Designing a minibinder for a SpoIIAA-like protein

What should a binder place against a phenylalanine that sits at the heart of a binding site, on a helix, flanked by other oily residues and by asparagines? That is the question posed by the target here, a SpoIIAA-like protein from Salinimicrobium. The sequence shown may be one domain of it.

Target sequence: MASTLKTKDLDFVILKFHENFVISELKDGVLLEQKKLNRLIKICTDFYKEKRFIYISKRINNYNVNPVVYLNLKEVKNLGGIAIVCSHNNCFSTASFEKNFSKIPFEVFLDFEEAVKWAEDLLKK

The binder is a 65-residue chain that forms two helices joined by a loop.

Starting design: MKSKKEKIKEIKQLEEQLDILYDALDELDEMIKSSDDGEYYQFLKEELIEQIKQKREELEELMNQ

In silico complex, binder last:
């Protein structure tokens, strides 16, 4: 089990950095829109530099995503993929709709351990 | 300032994003019919329409350079 290397607790998100993936937990009532996504990208790329990483979102709070934020993620060269880990019934449908906007690997899970396995397998490529 | 090849790449990217947005609008109409979360999906629909307008304007600007 990989340990957390660094934690950043921001006004809208908690980020827990592991060697090859970051776990994100957006706070309740947040709208994830382009400015917030740009902050997340910068924080993550400042930590990982040139190293490939996977972004794992744990959706345990009620927040909204403007899915157009995913349209340009292909430009983030070392972002290898996005995993959404759902904890409510409606999350799976919403996250699956969001998947349509992503040109990089994007998968939806009910189980966090499966998301980590997927992330590790994706990075072996 | 931009080369012709860079302009063509940007136009292609905008056209691909518009295709995604139009397809997403069609899917969203089905989700609004079938979901208890209609208010959230209506919010997304309005966001997609605004994004389409912005990208069409950007595309027109590139074509007029």
């Amino acid at each position: 089990m990989a340990s957390t290397l660094k934690t950043k607790d921001l006004d809208f998100v908690i980020l827990k950095f592991h060697e090859n993936f970051v776990i994100s937990e957006l706070k309740d009532g947040v709208l994830l829109e382009q400015k917030k996504l740009n902050r997340l990208i910068k924080i993550c790329t400042d930590f990982y530099k040139e190293k490939r990483f996977i972004y794992i979102s744990k959706r345990i709070n009620n927040y909204n995503v403007n899915p157009v934020v995913y349209l340009n993620l292909k430009e983030v060269k070392n972002l290898g993929g996005i995993a959404i880990v759902c904890s409510h019934n409606n999350c799976f449908s919403t996250a699956s709709f969001e998947k349509n906007f992503s040109k990089i690997p994007f998968e939806v899970f009910l189980d966090f351990e499966e998301a980590v396995k997927w992330a590790e397998d994706l990075l072996k490529k | 300032m931009k080369s012709k090849k860079e302009k063509i790449k940007e136009i292609k990217q905008l056209e691909e994003q518009l295709d995604i947005l139009y397809d997403a609008l069609d899917e969203l109409d089905e989700m609004i019919k079938s979901s208890d979360d209609g208010e959230y999906y209506q919010f997304l629909k309005e966001e997609l329409i605004e994004q389409i307008k912005q990208k069409r304007e950007e595309l027109e600007e590139l074509m007029n350079q």

The phenylalanine is the target's F97. Around it lie the target's P67, V68, L71 and F101, which are oily, and N64, N66, N72 and N100, which are polar. The target's K103 adds a positive charge at one edge. Helix 1 of the binder covers F97 with A24, E27, L28 and M31, and helix 2 adds L44. Everything that follows is computed: a model's reading of predicted structures, not a laboratory measurement, settles each outcome. Each trial is compared with the working design, the best one so far.

Trial 1. Problem: On the binder's helix 1, what follows from the substitution E to D at position 16, which keeps the negative charge but shortens the side chain?
Solution: It is expected to leave affinity about the same, and the working design stays. E16 forms a salt bridge with the target's K103, while D16 only grazes that lysine. The salt bridge probably contributes little to the predicted binding.

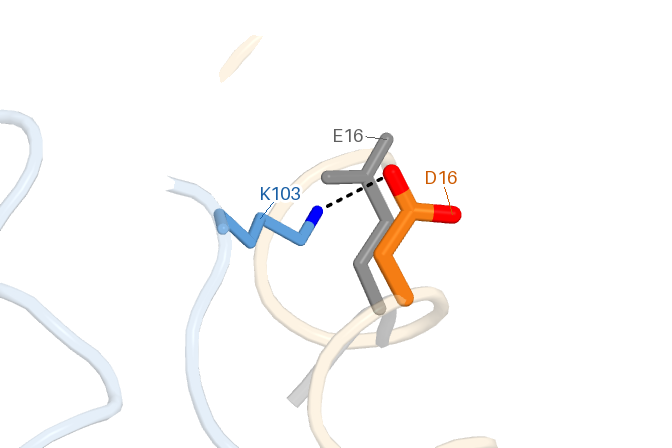
E to D at position 16, old side chain gray and new one orange, beside the target's K103 in blue. Only one of the repeated predictions is pictured each time, with dashes for its possible hydrogen bonds; some don't hold up in repeat predictions, and the text doesn't count them.

Trial 2. Problem: What if three substitutions arrive together: L to K at position 21 and E to G at position 27, both on helix 1, and D to L at position 37 in the loop?
Solution: Together they are predicted to impair binding severely, so they are dropped. L21 rests on the target's L71, and E27 both touches F97 and hydrogen-bonds to N100. The model cannot place the variant confidently, so its new contacts can't be read. A charged lysine is likely a poor match for L71, but the trial cannot separate the three.

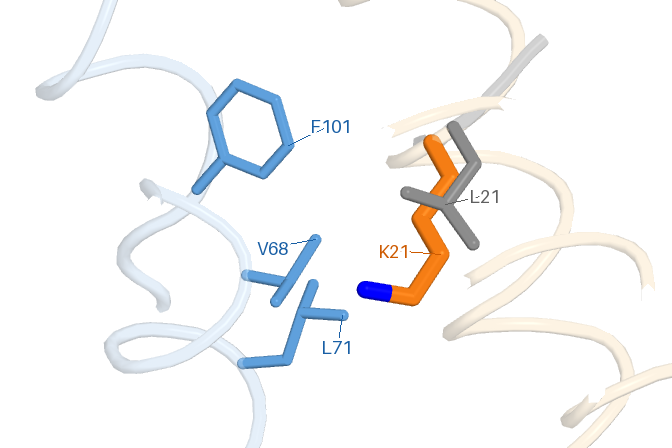
L to K at position 21, laid onto the earlier design's pose, near the target's V68, L71 and F101.

Trial 3. Problem: How does the site respond to E to D at position 27 and M to K at position 31 on helix 1, with K to L at position 55 on helix 2?
Solution: Computed binding hardly moves, and the working design is kept. D27 loses the hydrogen bond to the target's N100 and just brushes F97, while K31 still lies against F97, as M31 does. Elsewhere, the binder's Q13 loses its bond to N72 and A24 its contact with F97, but L21 gains F101 and Y41 gains F97. These gains may offset the losses.

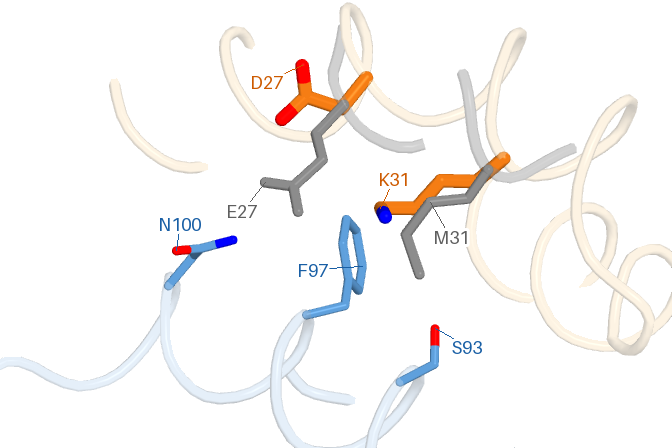
E to D at position 27 and M to K at position 31, with the target's S93, F97 and N100.

Trial 4. Problem: Can larger side chains serve here? The substitutions are A to N at position 24 and M to W at position 31 on helix 1, and L to F at position 48 on helix 2.
Solution: The trio is expected to be a weaker binder, and it is not carried forward. In the working design A24 touches the target's F97 and F101, M31 covers F97, and L48 meets F101. The variant has no reliable predicted placement, so the contacts do not show which change is at fault.

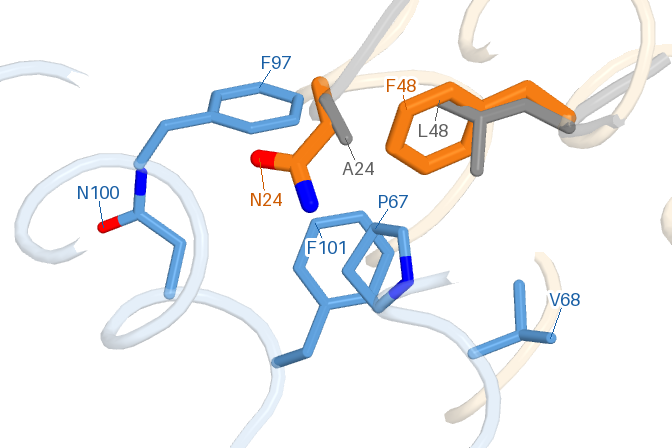
L to F at position 48 and A to N at position 24, laid onto the earlier design's pose, with the target's P67, V68, F97, N100 and F101.

Trial 5. Problem: What does A to N at position 24 do on its own, exchanging a small oily side chain for a polar one?
Solution: It is predicted to bind about as well as before, so the working design remains. N24 keeps A24's contacts with the target's F97 and F101 and adds a hydrogen bond to N100. The contacts do not explain why that extra bond brings no predicted gain.

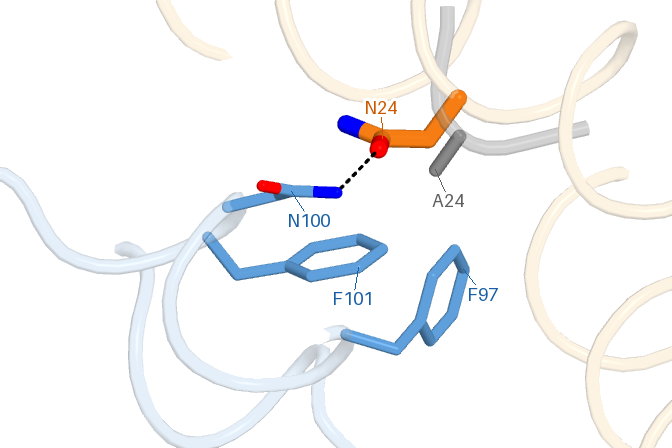
A to N at position 24, with the target's F97, N100 and F101.

Trial 6. Problem: What happens when charge comes in at three places: Q to K at position 13 and L to R at position 28 on helix 1, and Y to D at position 41 on helix 2?
Solution: The combination is predicted to diminish binding, and the working design stands. Q13 hydrogen-bonds to the target's N72, L28 lies on F97, and Y41 lightly touches S93 and T94. No trustworthy pose emerges for the variant. Trading an oily L28 for a charged arginine probably suits F97 badly, though the trial does not isolate it.

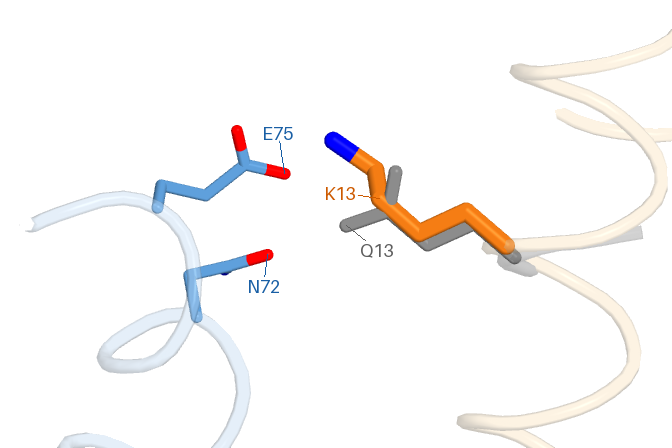
Q to K at position 13, with the target's N72 and E75.

Trial 7. Problem: Would methionine help? The substitutions are A to M at position 24 on helix 1, with Y to H at position 41 and Q to M at position 51 on helix 2.
Solution: Computed binding goes down, and the trio is set aside. A24 fits against the target's F97 and F101, Y41 grazes S93 and T94, and Q51 contacts V68. The variant's pose is too uncertain to compare. Methionine's extra bulk at position 24 may be hard to fit, but the three changes remain entangled.

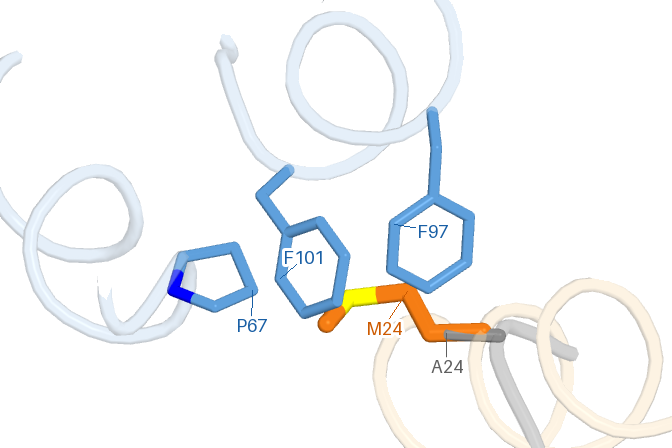
A to M at position 24, laid onto the earlier design's pose, with the target's P67, F97 and F101.

Trial 8. Problem: Does position 27 on helix 1 need its charge? The single substitution is E to T.
Solution: Affinity is expected to stay about level, so the working design does not change. T27 still rests on the target's F97 but gives up E27's hydrogen bond to N100. That bond, then, is probably not essential to the predicted binding.

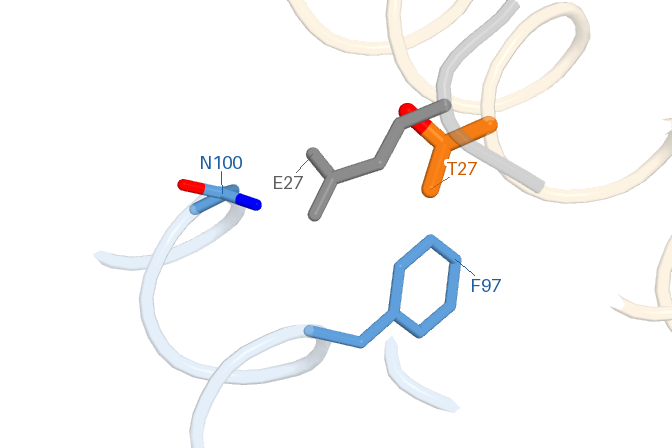
E to T at position 27, with the target's F97 and N100.

Trial 9. Problem: What can come from three mild substitutions: L to I at position 18 on helix 1, D to N at position 37 in the loop, and K to R at position 55 on helix 2?
Solution: They are predicted to improve binding, and all three enter the working design. Position 18 has no steady target contact before or after. At position 37 a faint touch moves from the target's N90 to N64, and R55 grazes V68 as well as L71. Such slight shifts do not really explain the gain, nor do they show which change matters.

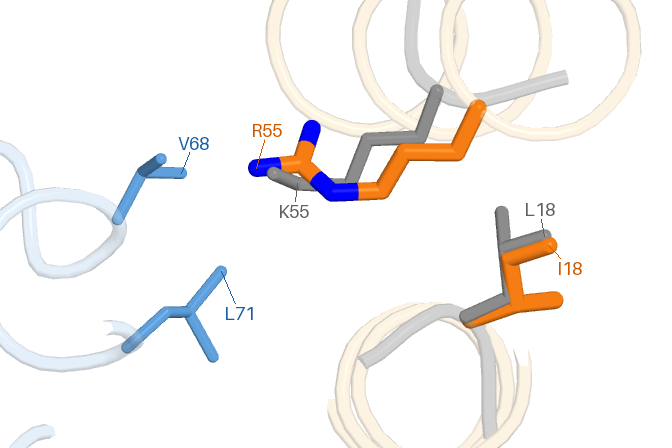
K to R at position 55 and L to I at position 18, with the target's V68 and L71.

Trial 10. Problem: How does the new working design take E to A at position 16 and A to Q at position 24 on helix 1, together with Y to F at position 40 on helix 2?
Solution: The set is expected to reduce affinity sharply, and it is rejected. E16 pairs with the target's K103, A24 touches F97 and F101, and Y40 lies on N64 and hydrogen-bonds to the backbone of V65. With no dependable pose for the variant, blame cannot be assigned.

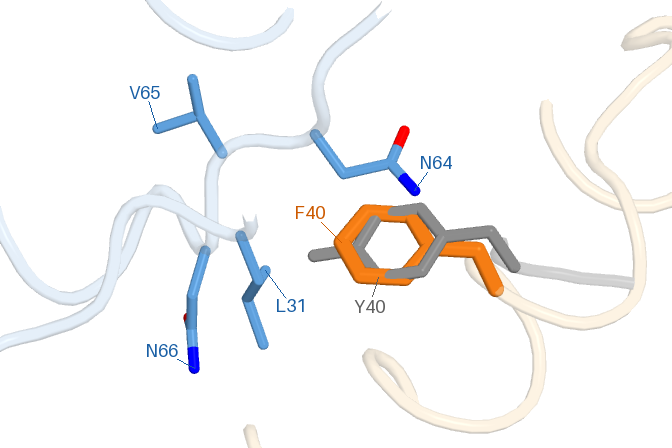
Y to F at position 40, with the target's L31, N64, V65 and N66.

Trial 11. Problem: And Y to F at position 40 alone, which removes only a hydroxyl group?
Solution: This substitution is predicted to boost binding greatly, and F40 joins the working design. The hydrogen bond to the backbone of the target's V65 disappears, but F40 keeps N64 and now also contacts L31. A less polar ring probably suits the oily L31 better.

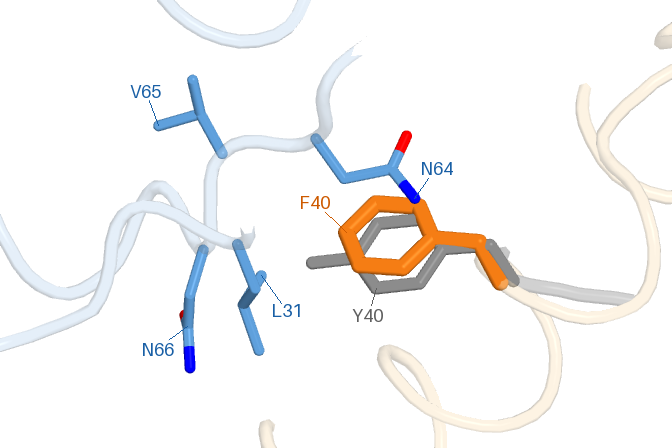
Y to F at position 40 as a single change, with the target's L31, N64, V65 and N66.

Trial 12. Problem: What if two aromatic side chains are tried with F40 in place? The substitutions are I to T at position 8 and M to W at position 31 on helix 1, and L to F at position 48 on helix 2.
Solution: The trio is expected to be a stronger binder and is carried forward. W31 reaches the target's S93 and T94 as well as F97, and F48 spreads from F101 to P67, V68 and F97. T8, like I8, has no steady contact. Some contacts go: E27 to N100, Y41 to T94 and L44 to F97. Broader aromatic contact may outweigh them, though no single change can take the credit.

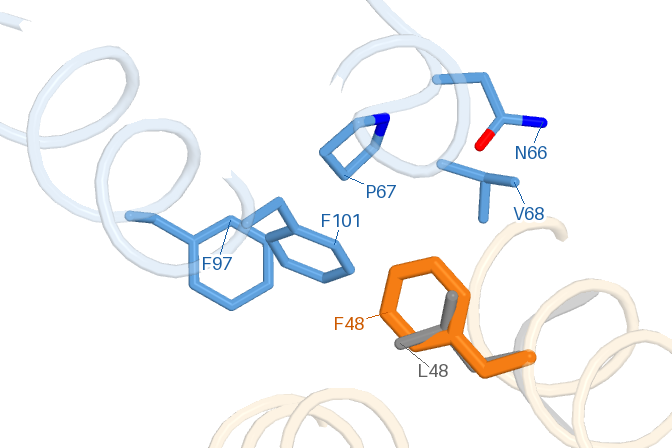
L to F at position 48, with the target's N66, P67, V68, F97 and F101.

Trial 13. Problem: Could a ring that is also polar do better at position 40? The substitution is F to H.
Solution: It is predicted to weaken binding greatly, so F40 stays. H40 hydrogen-bonds to the target's N64 and still lies against it, but loses L31. Binder residues A24 and E27 also lose F97, and N37 loses its bond to N64, while Y41 and E47 gain contacts with N64, T94 and N66. The more polar ring is probably a poorer partner for L31.

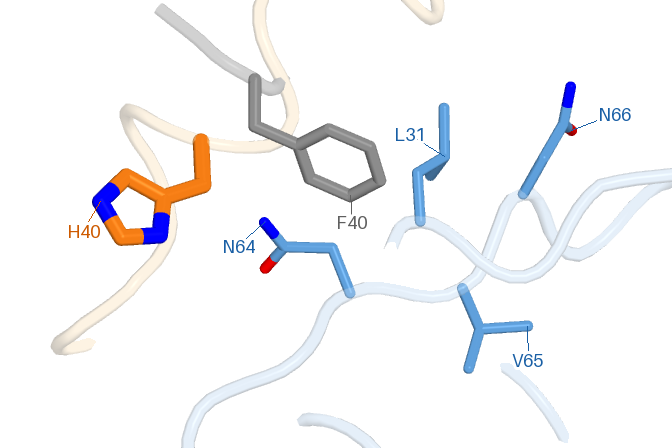
F to H at position 40, with the target's L31, N64, V65 and N66.

Trial 14. Problem: What about a larger ring at position 40, F to W, alongside L to R at position 21 on helix 1 and Q to R at position 51 on helix 2?
Solution: Computed binding drops steeply, and the working design is unchanged. L21 sits on the target's L71, F40 on L31 and N64, and Q51 on V68. The model gives no firm pose for the variant. Arginine is probably ill-suited to L71, but tryptophan's own effect stays unknown.

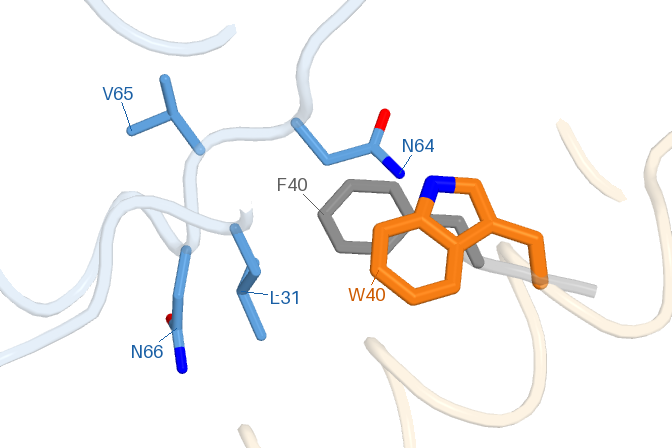
F to W at position 40, laid onto the earlier design's pose, with the target's L31, N64, V65 and N66.

Trial 15. Problem: On helix 1, what do E to K at position 10, A to N at position 24 and E to T at position 27 do as a group?
Solution: As a group they are expected to be a much weaker binder, and none is kept. The binder shifts on the target. N24 loses A24's contacts with F97 and F101, T27 loses F97, and W31 lets go of S93. Position 10 has no steady contact in either design. The contacts show what is lost, but not which substitution causes the shift.

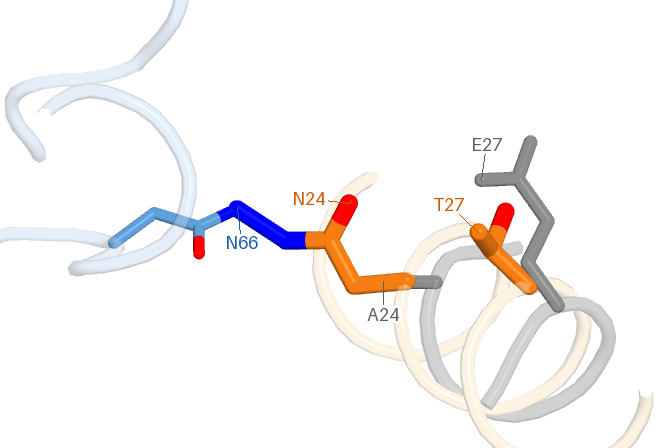
A to N at position 24 and E to T at position 27, the old binder laid onto the new pose, with the target's N66.

Trial 16. Problem: Does E to D at position 16 behave differently now that the surroundings have changed?
Solution: Predicted affinity stays about where it was, and E16 remains. Again the salt bridge to the target's K103 gives way to a light touch. The shorter acid probably reaches the lysine less well, at little predicted cost.

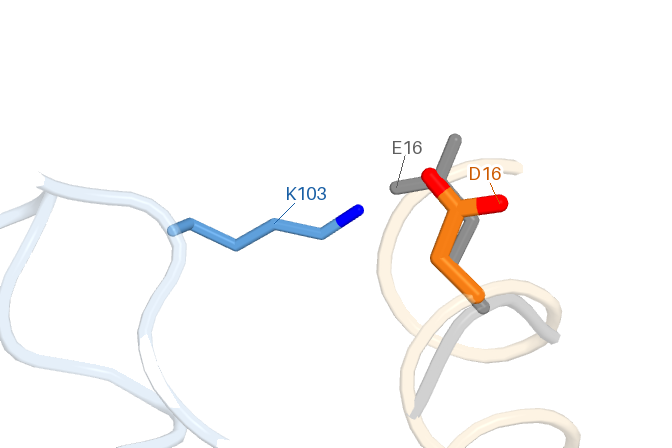
E to D at position 16 in the later working design, with the target's K103.

Trial 17. Problem: How does the site take I to E at position 20 and L to M at position 28 on helix 1, with N to D at position 37 in the loop?
Solution: The three are predicted to impair binding badly, and they are discarded. I20 lies on the target's L71 and F101, L28 covers F97, and N37 hydrogen-bonds to N64. The variant cannot be placed with confidence. A charge at position 20 probably sits poorly beside L71 and F101, but its share is not isolated.

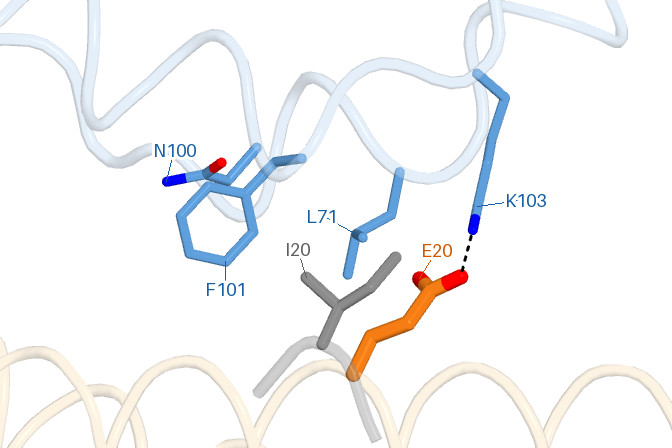
I to E at position 20, with the target's L71, N100, F101 and K103.

Trial 18. Problem: What of three small polar changes: A to S at position 24 and E to T at position 27 on helix 1, and Y to Q at position 41 on helix 2?
Solution: Together they are expected to reduce affinity, so the working design holds. S24 keeps the target's F97 and F101, and T27 keeps F97. Q41, however, loses Y41's light touch on T94, W31 loses S93, and N37 loses its bond to N64. These losses may add up, but no one substitution can be blamed.

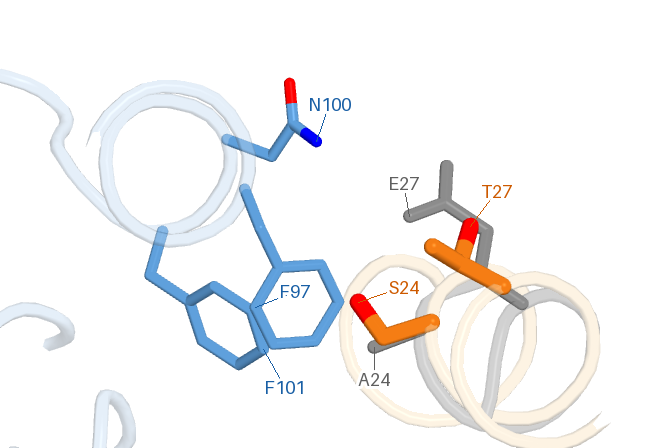
A to S at position 24 and E to T at position 27, with the target's F97, N100 and F101.

Trial 19. Problem: Is W31 needed? The substitutions are E to Q at position 27 and W to M at position 31 on helix 1, with E to I at position 58 on helix 2.
Solution: Binding is predicted to be about the same, and the working design is retained. Q27 stays on the target's F97. M31 also keeps F97 but gives up S93 and T94, and position 58 has no steady contact either way. The binder's Y41 gains a hydrogen bond to T94 and E47 one to N66, which may make up for the loss.

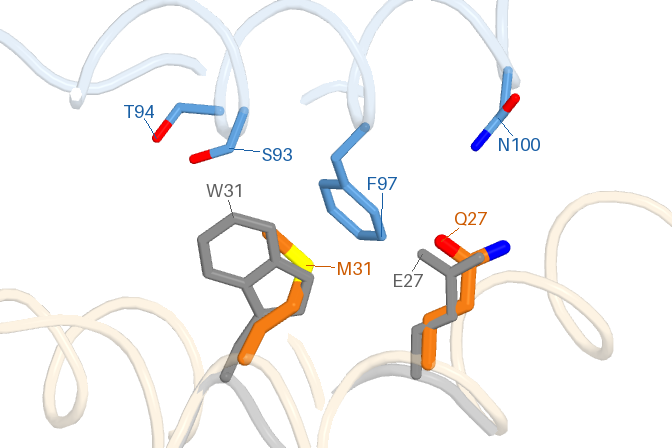
W to M at position 31 and E to Q at position 27, with the target's S93, T94, F97 and N100.

The overall best is the design from trial 12, with a far stronger predicted interface than the start. It differs by I8T, L18I, M31W, D37N, Y40F, L48F and K55R.

Final design: MKSKKEKTKEIKQLEEQIDILYDALDELDEWIKSSDNGEFYQFLKEEFIEQIKQRREELEELMNQ

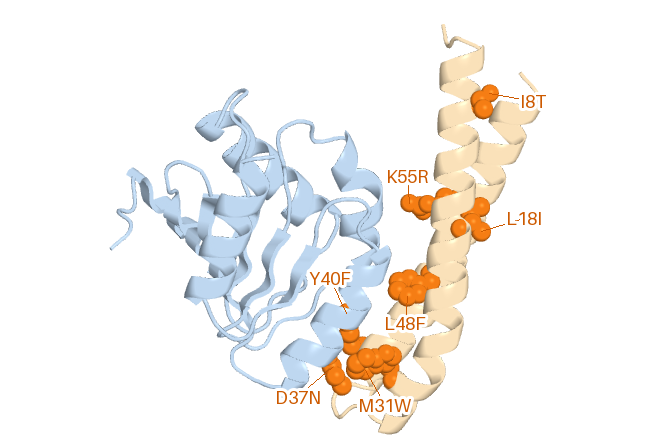
The whole final complex, target pale blue and binder pale orange, with the side chains that differ from the start as orange spheres.

What does this target want from a binder? The predictions favor an oily face over F97, L71 and F101, with polar contacts at its rim. Position 40 gives the clearest lesson: phenylalanine is favored beside L31 and N64, tyrosine less so, and histidine is best avoided. Tryptophan there was tried only in company.

At position 48, phenylalanine reaches P67, V68, F97 and F101. It arrived with W31 in an improved design, yet the same pair did worse alongside N24 in an earlier one, so its benefit is likely but unproven. Position 31 should cover F97, and tryptophan and methionine both seem able to.

Positions 20, 21 and 28 look best kept oily, since charged replacements appeared only in weakened combinations. Position 24 favors a small side chain: asparagine alone is tolerated, while methionine and glutamine occur only in losing groups. Position 27 is forgiving, as threonine alone costs little.

At the rim, Q13 and Q17 bond to N72, and N37 to N64. An acid at position 16 faces K103, though its exact reach seems to matter little. Above all, be wary of combinations, because substitutions that are harmless alone can sit in a group that is predicted to fail.